Side-chain swaps in a nanobody against a heavy-metal-associated domain

The target is a heavy-metal-associated domain-containing protein from Bacilli.

Target sequence: MKTYRMTVRGMTCTGCEQHVARALGAIGAKLMDVSFQRGEAVFALPEDTDVDMARQAVQNAHYEPGDIFRLFLG

Starting nanobody, numbered sequentially along the chain: QLQLVESGGGLVQAGGSLRLSCTASGSFDEMGWFRQGPGKEREFVAYIDWSSSFIYYADSVKGRFTISRDNAKNTLYLQMNSLKSEDTAVYYCAARDLYSSSRAVVWGKGTRVTVSS

Predicted structure:
Amino acid sequence: MKTYRMTVRGMTCTGCEQHVARALGAIGAKLMDVSFQRGEAVFALPEDTDVDMARQAVQNAHYEPGDIFRLFLG
Amino acid sequence: QLQLVESGGGLVQAGGSLRLSCTASGSFDEMGWFRQGPGKEREFVAYIDWSSSFIYYADSVKGRFTISRDNAKNTLYLQMNSLKSEDTAVYYCAARDLYSSSRAVVWGKGTRVTVSS
């Protein structure tokens, strides 16, 4: 799996974190962290999953995705 | 040119402790520890982001190892407790260059840890 950090704007509480985690989980992500305070999500995707699916999942959940960085931990 | 230098490796009895350090020649974004045991592929050990707000461990080291960083000293640490023979490896520091447009990962040359039974 490949690990990413994505900026997520519009989260204001732990309920928002759960919505973002659920949306990313639906595309096969392994959630490692979601923080409304930092406005970001850290997750792993299967090798053959397009990272743009993560942007779409967050947009469809009514949050604003930002920059995505590949992390070197996996 | 940015460099990472590991130190603190050595020979230690099972159940003992060691503290590894990694001194960076400049500022880095994400940092982490990897290791390569005899005849094995390099494996992830621990990860820390720039602000120390996200920390992640391999399952094999959770509860025994603690990663930390001191950004004022450009230094990464790995506190290794309750060491097992399976922890025998060359330990590598890795970091992402904060100022590089490519955001390339820089690797240290490693420090050897040997855990005897």
């Amino acid at each position: 799996m490949k690990t990413y950090r994505m900026t997520v704007r519009g989260m204001t509480c732990t309920g928002c974190e759960q919505h973002v985690a659920r949306a990313l989980g639906a595309i096969g992500a392994k959630l490692m962290d979601v923080s409304f305070q930092r406005g970001e999500a850290v997750f792993a995707l299967p090798e053959d999953t397009d990272v743009d699916m993560a942007r779409q999942a967050v947009q469809n959940a009514h949050y604003e995705p930002g920059d995505i960085f590949r992390l070197f931990l996996g | 040119q940015l460099q990472l230098v590991e130190s603190g490796g050595g020979l230690v009895q099972a159940g003992g402790s060691l503290r590894l350090s990694c001194t960076a020649s400049g500022s880095f974004d994400e940092m982490g520890w990897f290791r390569q045991g005899p005849g094995k592929e390099r494996e992830f050990v621990a990860y820390i982001d720039w602000s120390s707000s996200f920390i992640y461990y391999a399952d094999s080291v959770k509860g025994r190892f603690t990663i930390s960083r001191d950004n004022a000293k450009n230094t990464l640490y790995l506190q290794m407790n309750s060491l097992k023979s399976e922890d025998t490896a060359v330990y590598y520091c890795a970091a992402r260059d904060l100022y590089s447009s490519s955001r390339a990962v820089v690797w240290g040359k490693g420090t050897r840890v040997t855990v005897s039974s």

All structures and binding outcomes here are computed predictions, with no experiments behind them.

Problem: The first round tries S51L+S101K, in the binder's CDR2 and CDR3 loops. Neither serine keeps steady contact with the target. Is predicted binding stronger or weaker?

Solution: Stronger, and this variant becomes the parent sequence, the best design so far, on which new swaps are made. Neither new residue steadily touches the target, so contacts do not explain the gain.

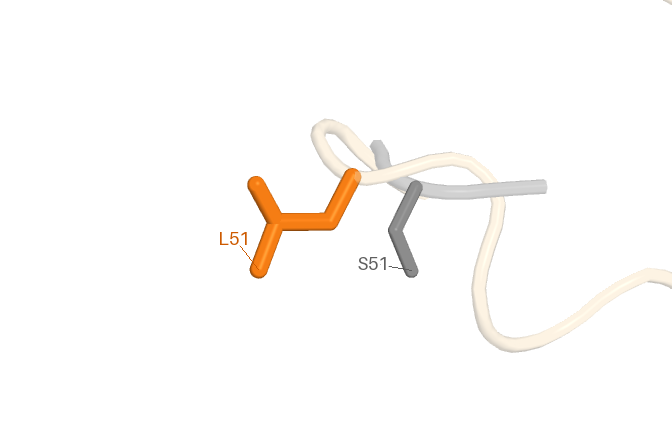
S51L is shown with no target residue near enough to draw; close-ups color the old side chain gray, the new one orange and target residues blue. The close-ups each come from a single predicted structure, whose polar contacts are dashed; the text follows the consensus of the predictions, so the two can differ.

Problem: Binder Y47 lies against the target's L71, F72 and L73, S53 meets target R38 with a backbone hydrogen bond, and F54 rests on target D33 and V42. Does Y47I+S53E+F54W reduce predicted affinity?

Solution: Yes, sharply, so the parent sequence stays. The variant cannot be placed reliably on the target. Losing the broad tyrosine ring or enlarging F54 may spoil the fit.

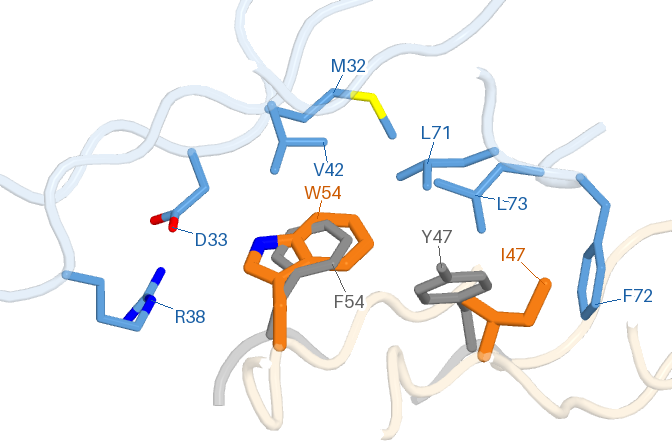
F54W and Y47I are overlaid on the parent's pose, with target D33, V42 and L71 to L73.

Problem: Binder R96 hydrogen-bonds to the backbone of target R70, and both R96 and binder V105 touch target F72. What does R96Q+V105I do to modelled affinity?

Solution: It lowers it greatly, and the swaps are dropped. No dependable binding position emerges. Glutamine may be too short to reach that backbone, though the bulkier isoleucine could also contribute.

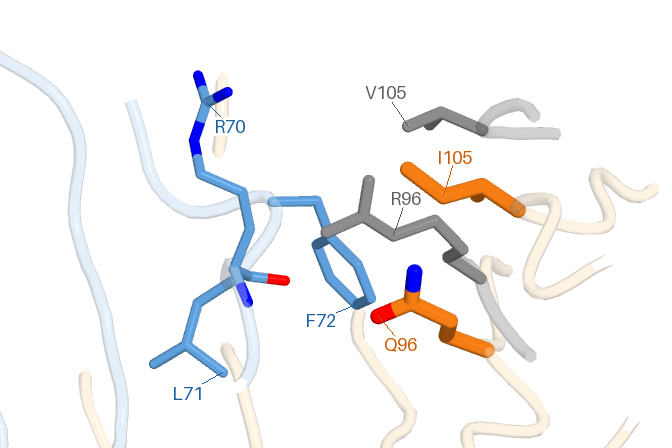
R96Q and V105I appear beside target R70, L71 and F72.

Problem: Binder E30 presses against target F72 and hydrogen-bonds to its backbone, while binder M31 only grazes it. Is E30F+M31L expected to leave binding intact?

Solution: No, predicted binding suffers badly, and the parent sequence stands. The new contacts are uncertain, but a phenylalanine side chain cannot supply glutamate's hydrogen bond, which is one plausible cost.

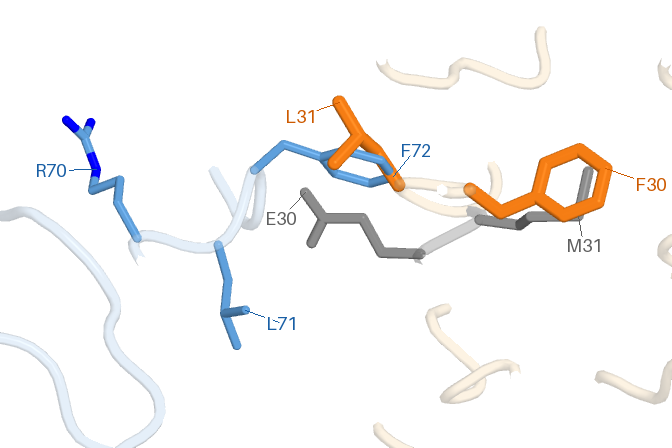
E30F and M31L are superimposed on the parent's pose near target R70, L71 and F72.

Problem: Binder E30, R96 and V105 all touch target F72, and the first two hydrogen-bond to the target backbone. Is E30A+R96Q+V105L predicted to gain or lose affinity?

Solution: It is expected to lose affinity and is set aside. Its placement is unreliable, perhaps because the backbone bonds are disrupted. The contacts do not explain why the drop is milder than with R96Q+V105I.

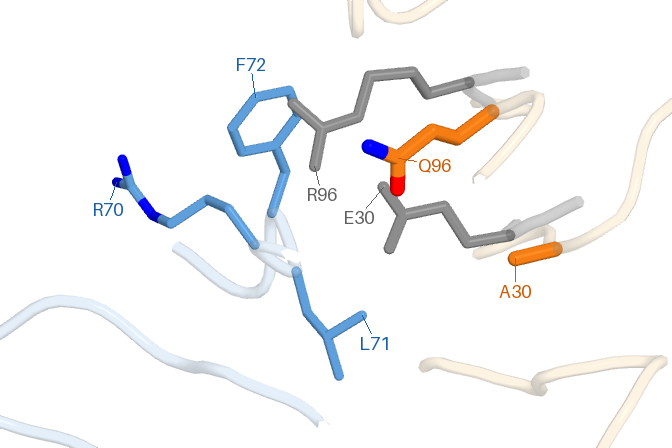
R96Q and E30A are drawn with target R70, L71 and F72.

Problem: E30W+R96E+Y99F changes the same backbone-bonding pair along with binder Y99, which leans on target F69. Does this make a better or a worse predicted binder?

Solution: A much worse one, with no clear binding arrangement, so nothing is kept. Arginine can donate a hydrogen bond to a backbone carbonyl and charged glutamate cannot, which may account for part of the loss.

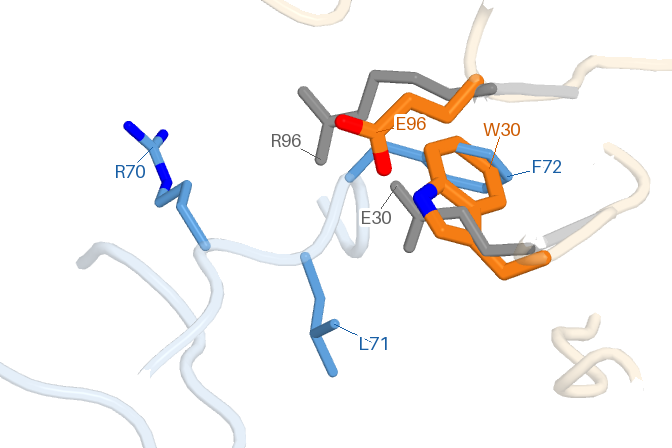
E30W and R96E are laid over the parent's pose beside target R70, L71 and F72.

Problem: E30Q+R96E+Y99G again replaces the binder's contacts with target F72, R70 and F69. Which word fits its modelled binding, stronger or weaker?

Solution: Weaker, by a wide margin, and the parent sequence remains. The complex is poorly defined. Glutamine can still hydrogen-bond, so suspicion falls on the recurring R96E, but glycine also removes a ring and may loosen CDR3.

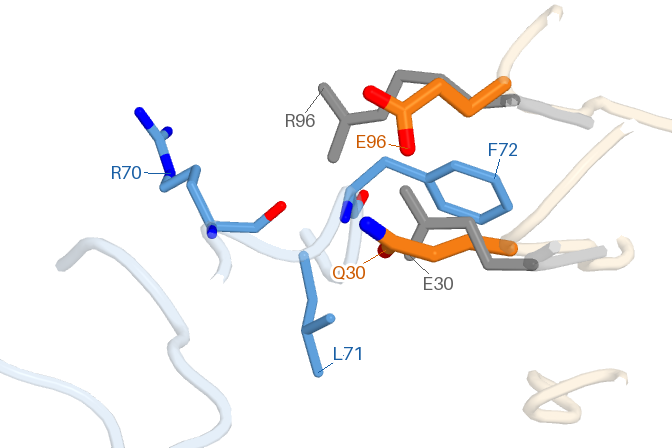
E30Q and R96E are overlaid on the parent's pose with target R70, L71 and F72.

Problem: Binder Y56 sits against M32 on a target strand, while binder W50 and D97 have no lasting target contact. Does W50R+Y56H+D97N reduce predicted affinity?

Solution: No, predicted affinity rises greatly, and all three swaps enter the parent sequence. H56 still meets target M32, R50 and N97 make no steady contact, and binder A94 now touches target F72. The loops may seat better, but no single swap can take the credit.

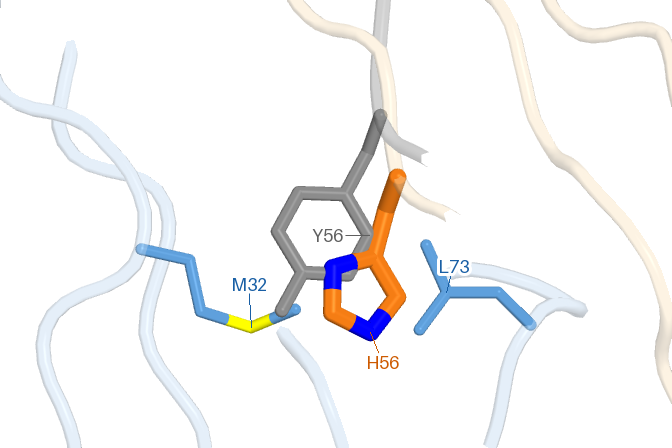
Y56H is shown with target M32 and L73.

Problem: Binder E30 bonds to the backbone of target F72, Y47 covers target L71 to L73, and Y99 touches target F69. What does E30R+Y47E+Y99W do to computed affinity?

Solution: It lowers it steeply, and the variant is discarded. No trustworthy placement results. Putting a charge against the greasy target loop is probably costly, as is reversing the charge at binder position 30.

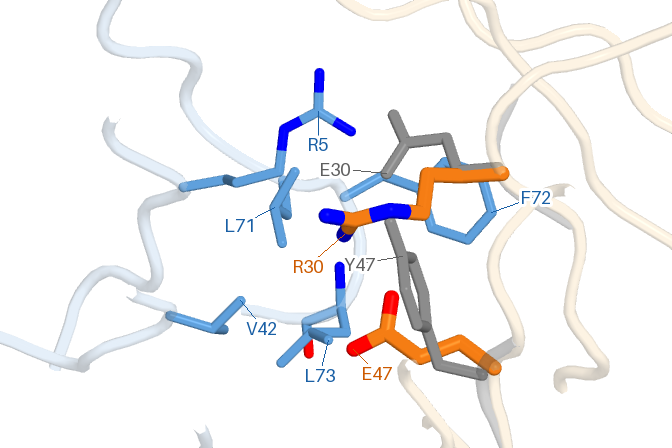
Y47E and E30R are set on the parent's pose among target R5, V42, L71, F72 and L73.

Problem: Binder L98, in CDR3, nestles against target F69 and L71. Does L98F leave predicted binding intact?

Solution: Yes, and improves it, so F98 joins the parent sequence. The ring keeps both neighbors and also reaches target R5. A larger, flat side chain probably covers this patch more fully, and aromatic faces pair well with arginine.

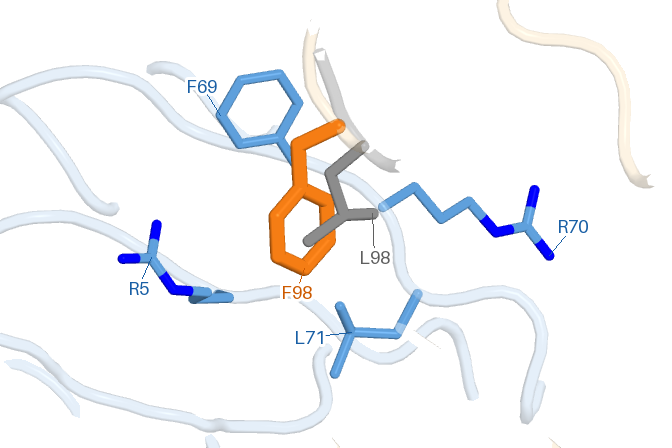
L98F appears with target R5, F69, R70 and L71.

Problem: Binder Y47 lies along target L71 to L73, and F98 contacts target R5, F69 and L71. Is Y47R+F98Y expected to gain or lose affinity?

Solution: It is predicted to lose a great deal, and neither swap is retained. Its position on the target is uncertain. Both swaps bring polar groups to largely nonpolar surfaces, where shedding water may cost more than it returns.

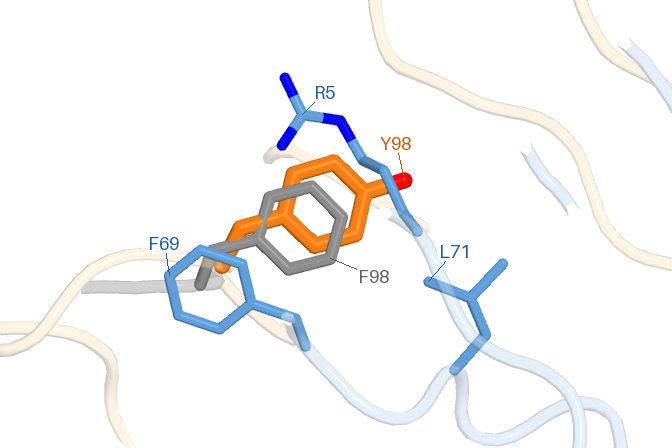
F98Y is superimposed on the parent's pose near target R5, F69 and L71.

Problem: Binder S53 rests against R38 in a target loop. Does S53E make a better or a worse binder in the prediction?

Solution: A worse one, so serine stays. E53 keeps the contact and even forms a salt bridge with target R38, leaving the loss unexplained by contacts. Possibly the bridge does not repay the cost of pulling water from both charges.

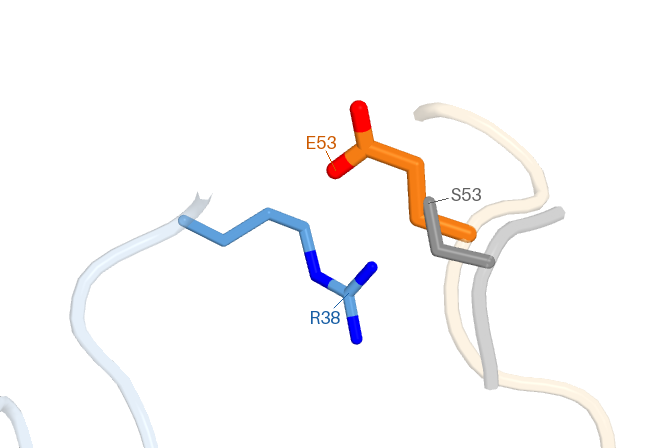
S53E is drawn beside target R38.

Problem: Binder D49 sits near the like charge of target E40, and F98 touches target R5, F69 and L71. Is modelled binding stronger or weaker with D49L+F98P?

Solution: Far weaker, and the parent sequence holds. L49 only skims target R5, E40 and V42, and P98 just brushes R5. Binder D29 gains a salt bridge to target R5, but binder Y99 loses a hydrogen bond to target D67. Removing the ring and constraining CDR3 with proline probably outweigh any relief of repulsion.

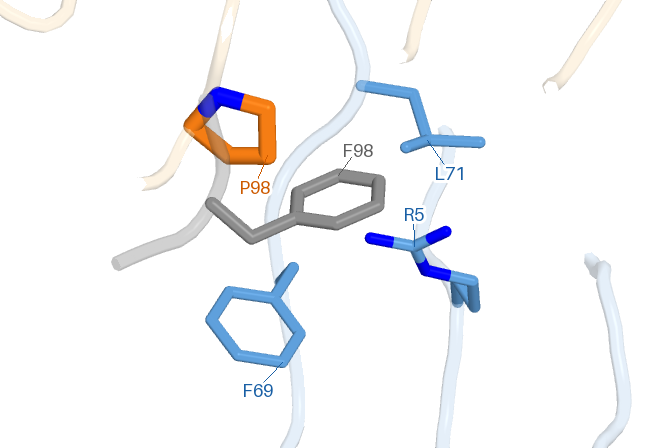
F98P is shown with target R5, F69 and L71.

Problem: Binder F54 now contacts M32, D33 and V42 on the target's strands, as well as its L73. Does F54R reduce predicted affinity?

Solution: Yes, severely, so F54 stays. This swap alone leaves the complex without a reliable arrangement. Despite the acidic target D33, the patch is mostly nonpolar and seems to suit a ring better than a flexible, charged chain.

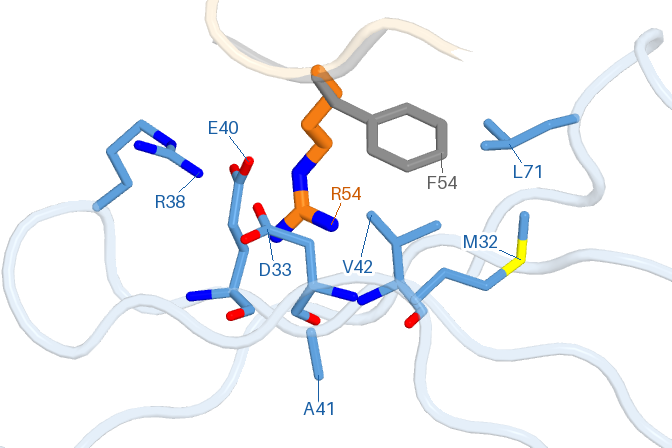
F54R is overlaid on the parent's pose among target residues including M32, D33, E40 and V42.

Problem: Binder A94, at the base of CDR3, touches target F72. What does A94I do to expected affinity?

Solution: It lowers it markedly, and alanine is kept. I94 still meets target F72, but binder E30 loses its hydrogen bond to that residue's backbone and binder V105 loses contact with it. The extra bulk probably nudges F72 out of its seat.

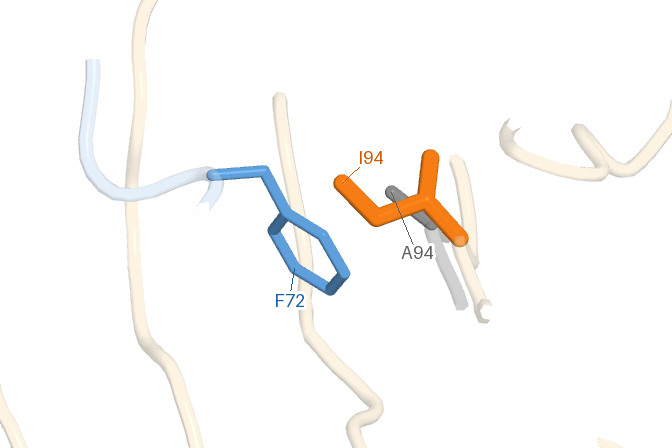
A94I appears next to target F72.

Problem: Binder E30 and R96 bond to the target backbone at F72 and R70, while F98 covers target R5, F69 and L71. Does E30R+R96G+F98L leave modelled binding intact?

Solution: No, it impairs it heavily, and the swaps are rejected. No convincing complex is predicted. The variant undoes the helpful L98F and probably forfeits both backbone bonds.

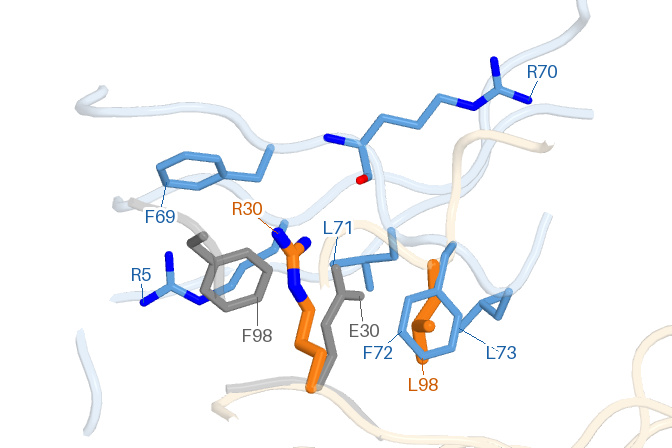
E30R and F98L are laid over the parent's pose with target R5 and F69 to L73.

Problem: Binder E30 touches target L71 and F72 and bonds to the latter's backbone, while Y99 bonds to target D67 and leans on F69. Is E30L+Y99V predicted to gain or lose affinity?

Solution: It is expected to lose much of it, so this round changes nothing. The binding position is unresolved. Neither new side chain can hydrogen-bond, which suggests that nonpolar contact alone is a poor substitute.

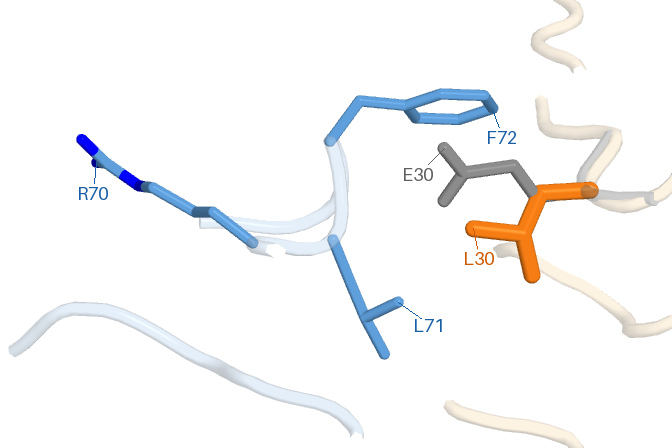
E30L is set on the parent's pose beside target R70, L71 and F72.

The best design overall carries W50R+S51L+Y56H+D97N+L98F+S101K. Its interface is modelled with confidence, and it is predicted to bind far better than the starting nanobody.

Final sequence: QLQLVESGGGLVQAGGSLRLSCTASGSFDEMGWFRQGPGKEREFVAYIDRLSSFIHYADSVKGRFTISRDNAKNTLYLQMNSLKSEDTAVYYCAARNFYSKSRAVVWGKGTRVTVSS

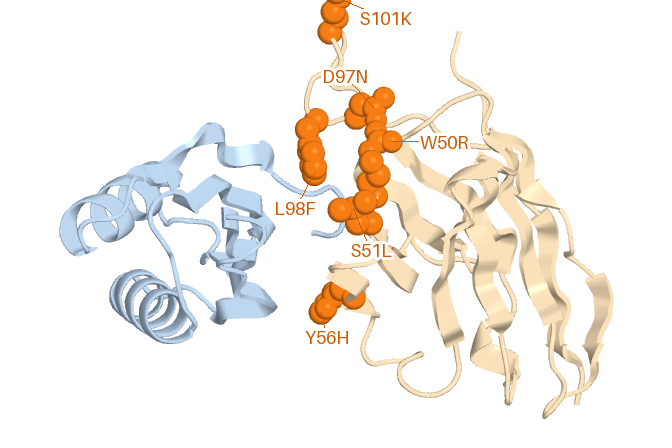
The whole final complex shows the target in pale blue and the binder in pale orange, with side chains that differ from the start as orange spheres.

The predictions favor a binder that cradles the target's L71 to L73 loop with aromatic F34, F44 and Y47, nonpolar V105 and a small A94, while E30 and R96 hydrogen-bond to the target backbone. Along the target's strands, they favor phenylalanine at binder positions 54 and 98, with H56 against target M32 and Y99 reaching target D67 and F69. The evidence for binder positions 30, 47, 56, 96, 99 and 105 comes only from combined swaps, and F34 and F44 are never varied.

The predictions disfavor extra bulk at binder position 94, charged replacements for the rings at 47 and 54, loss of the backbone-bonding side chains, and glutamate at 53, even though it makes a salt bridge.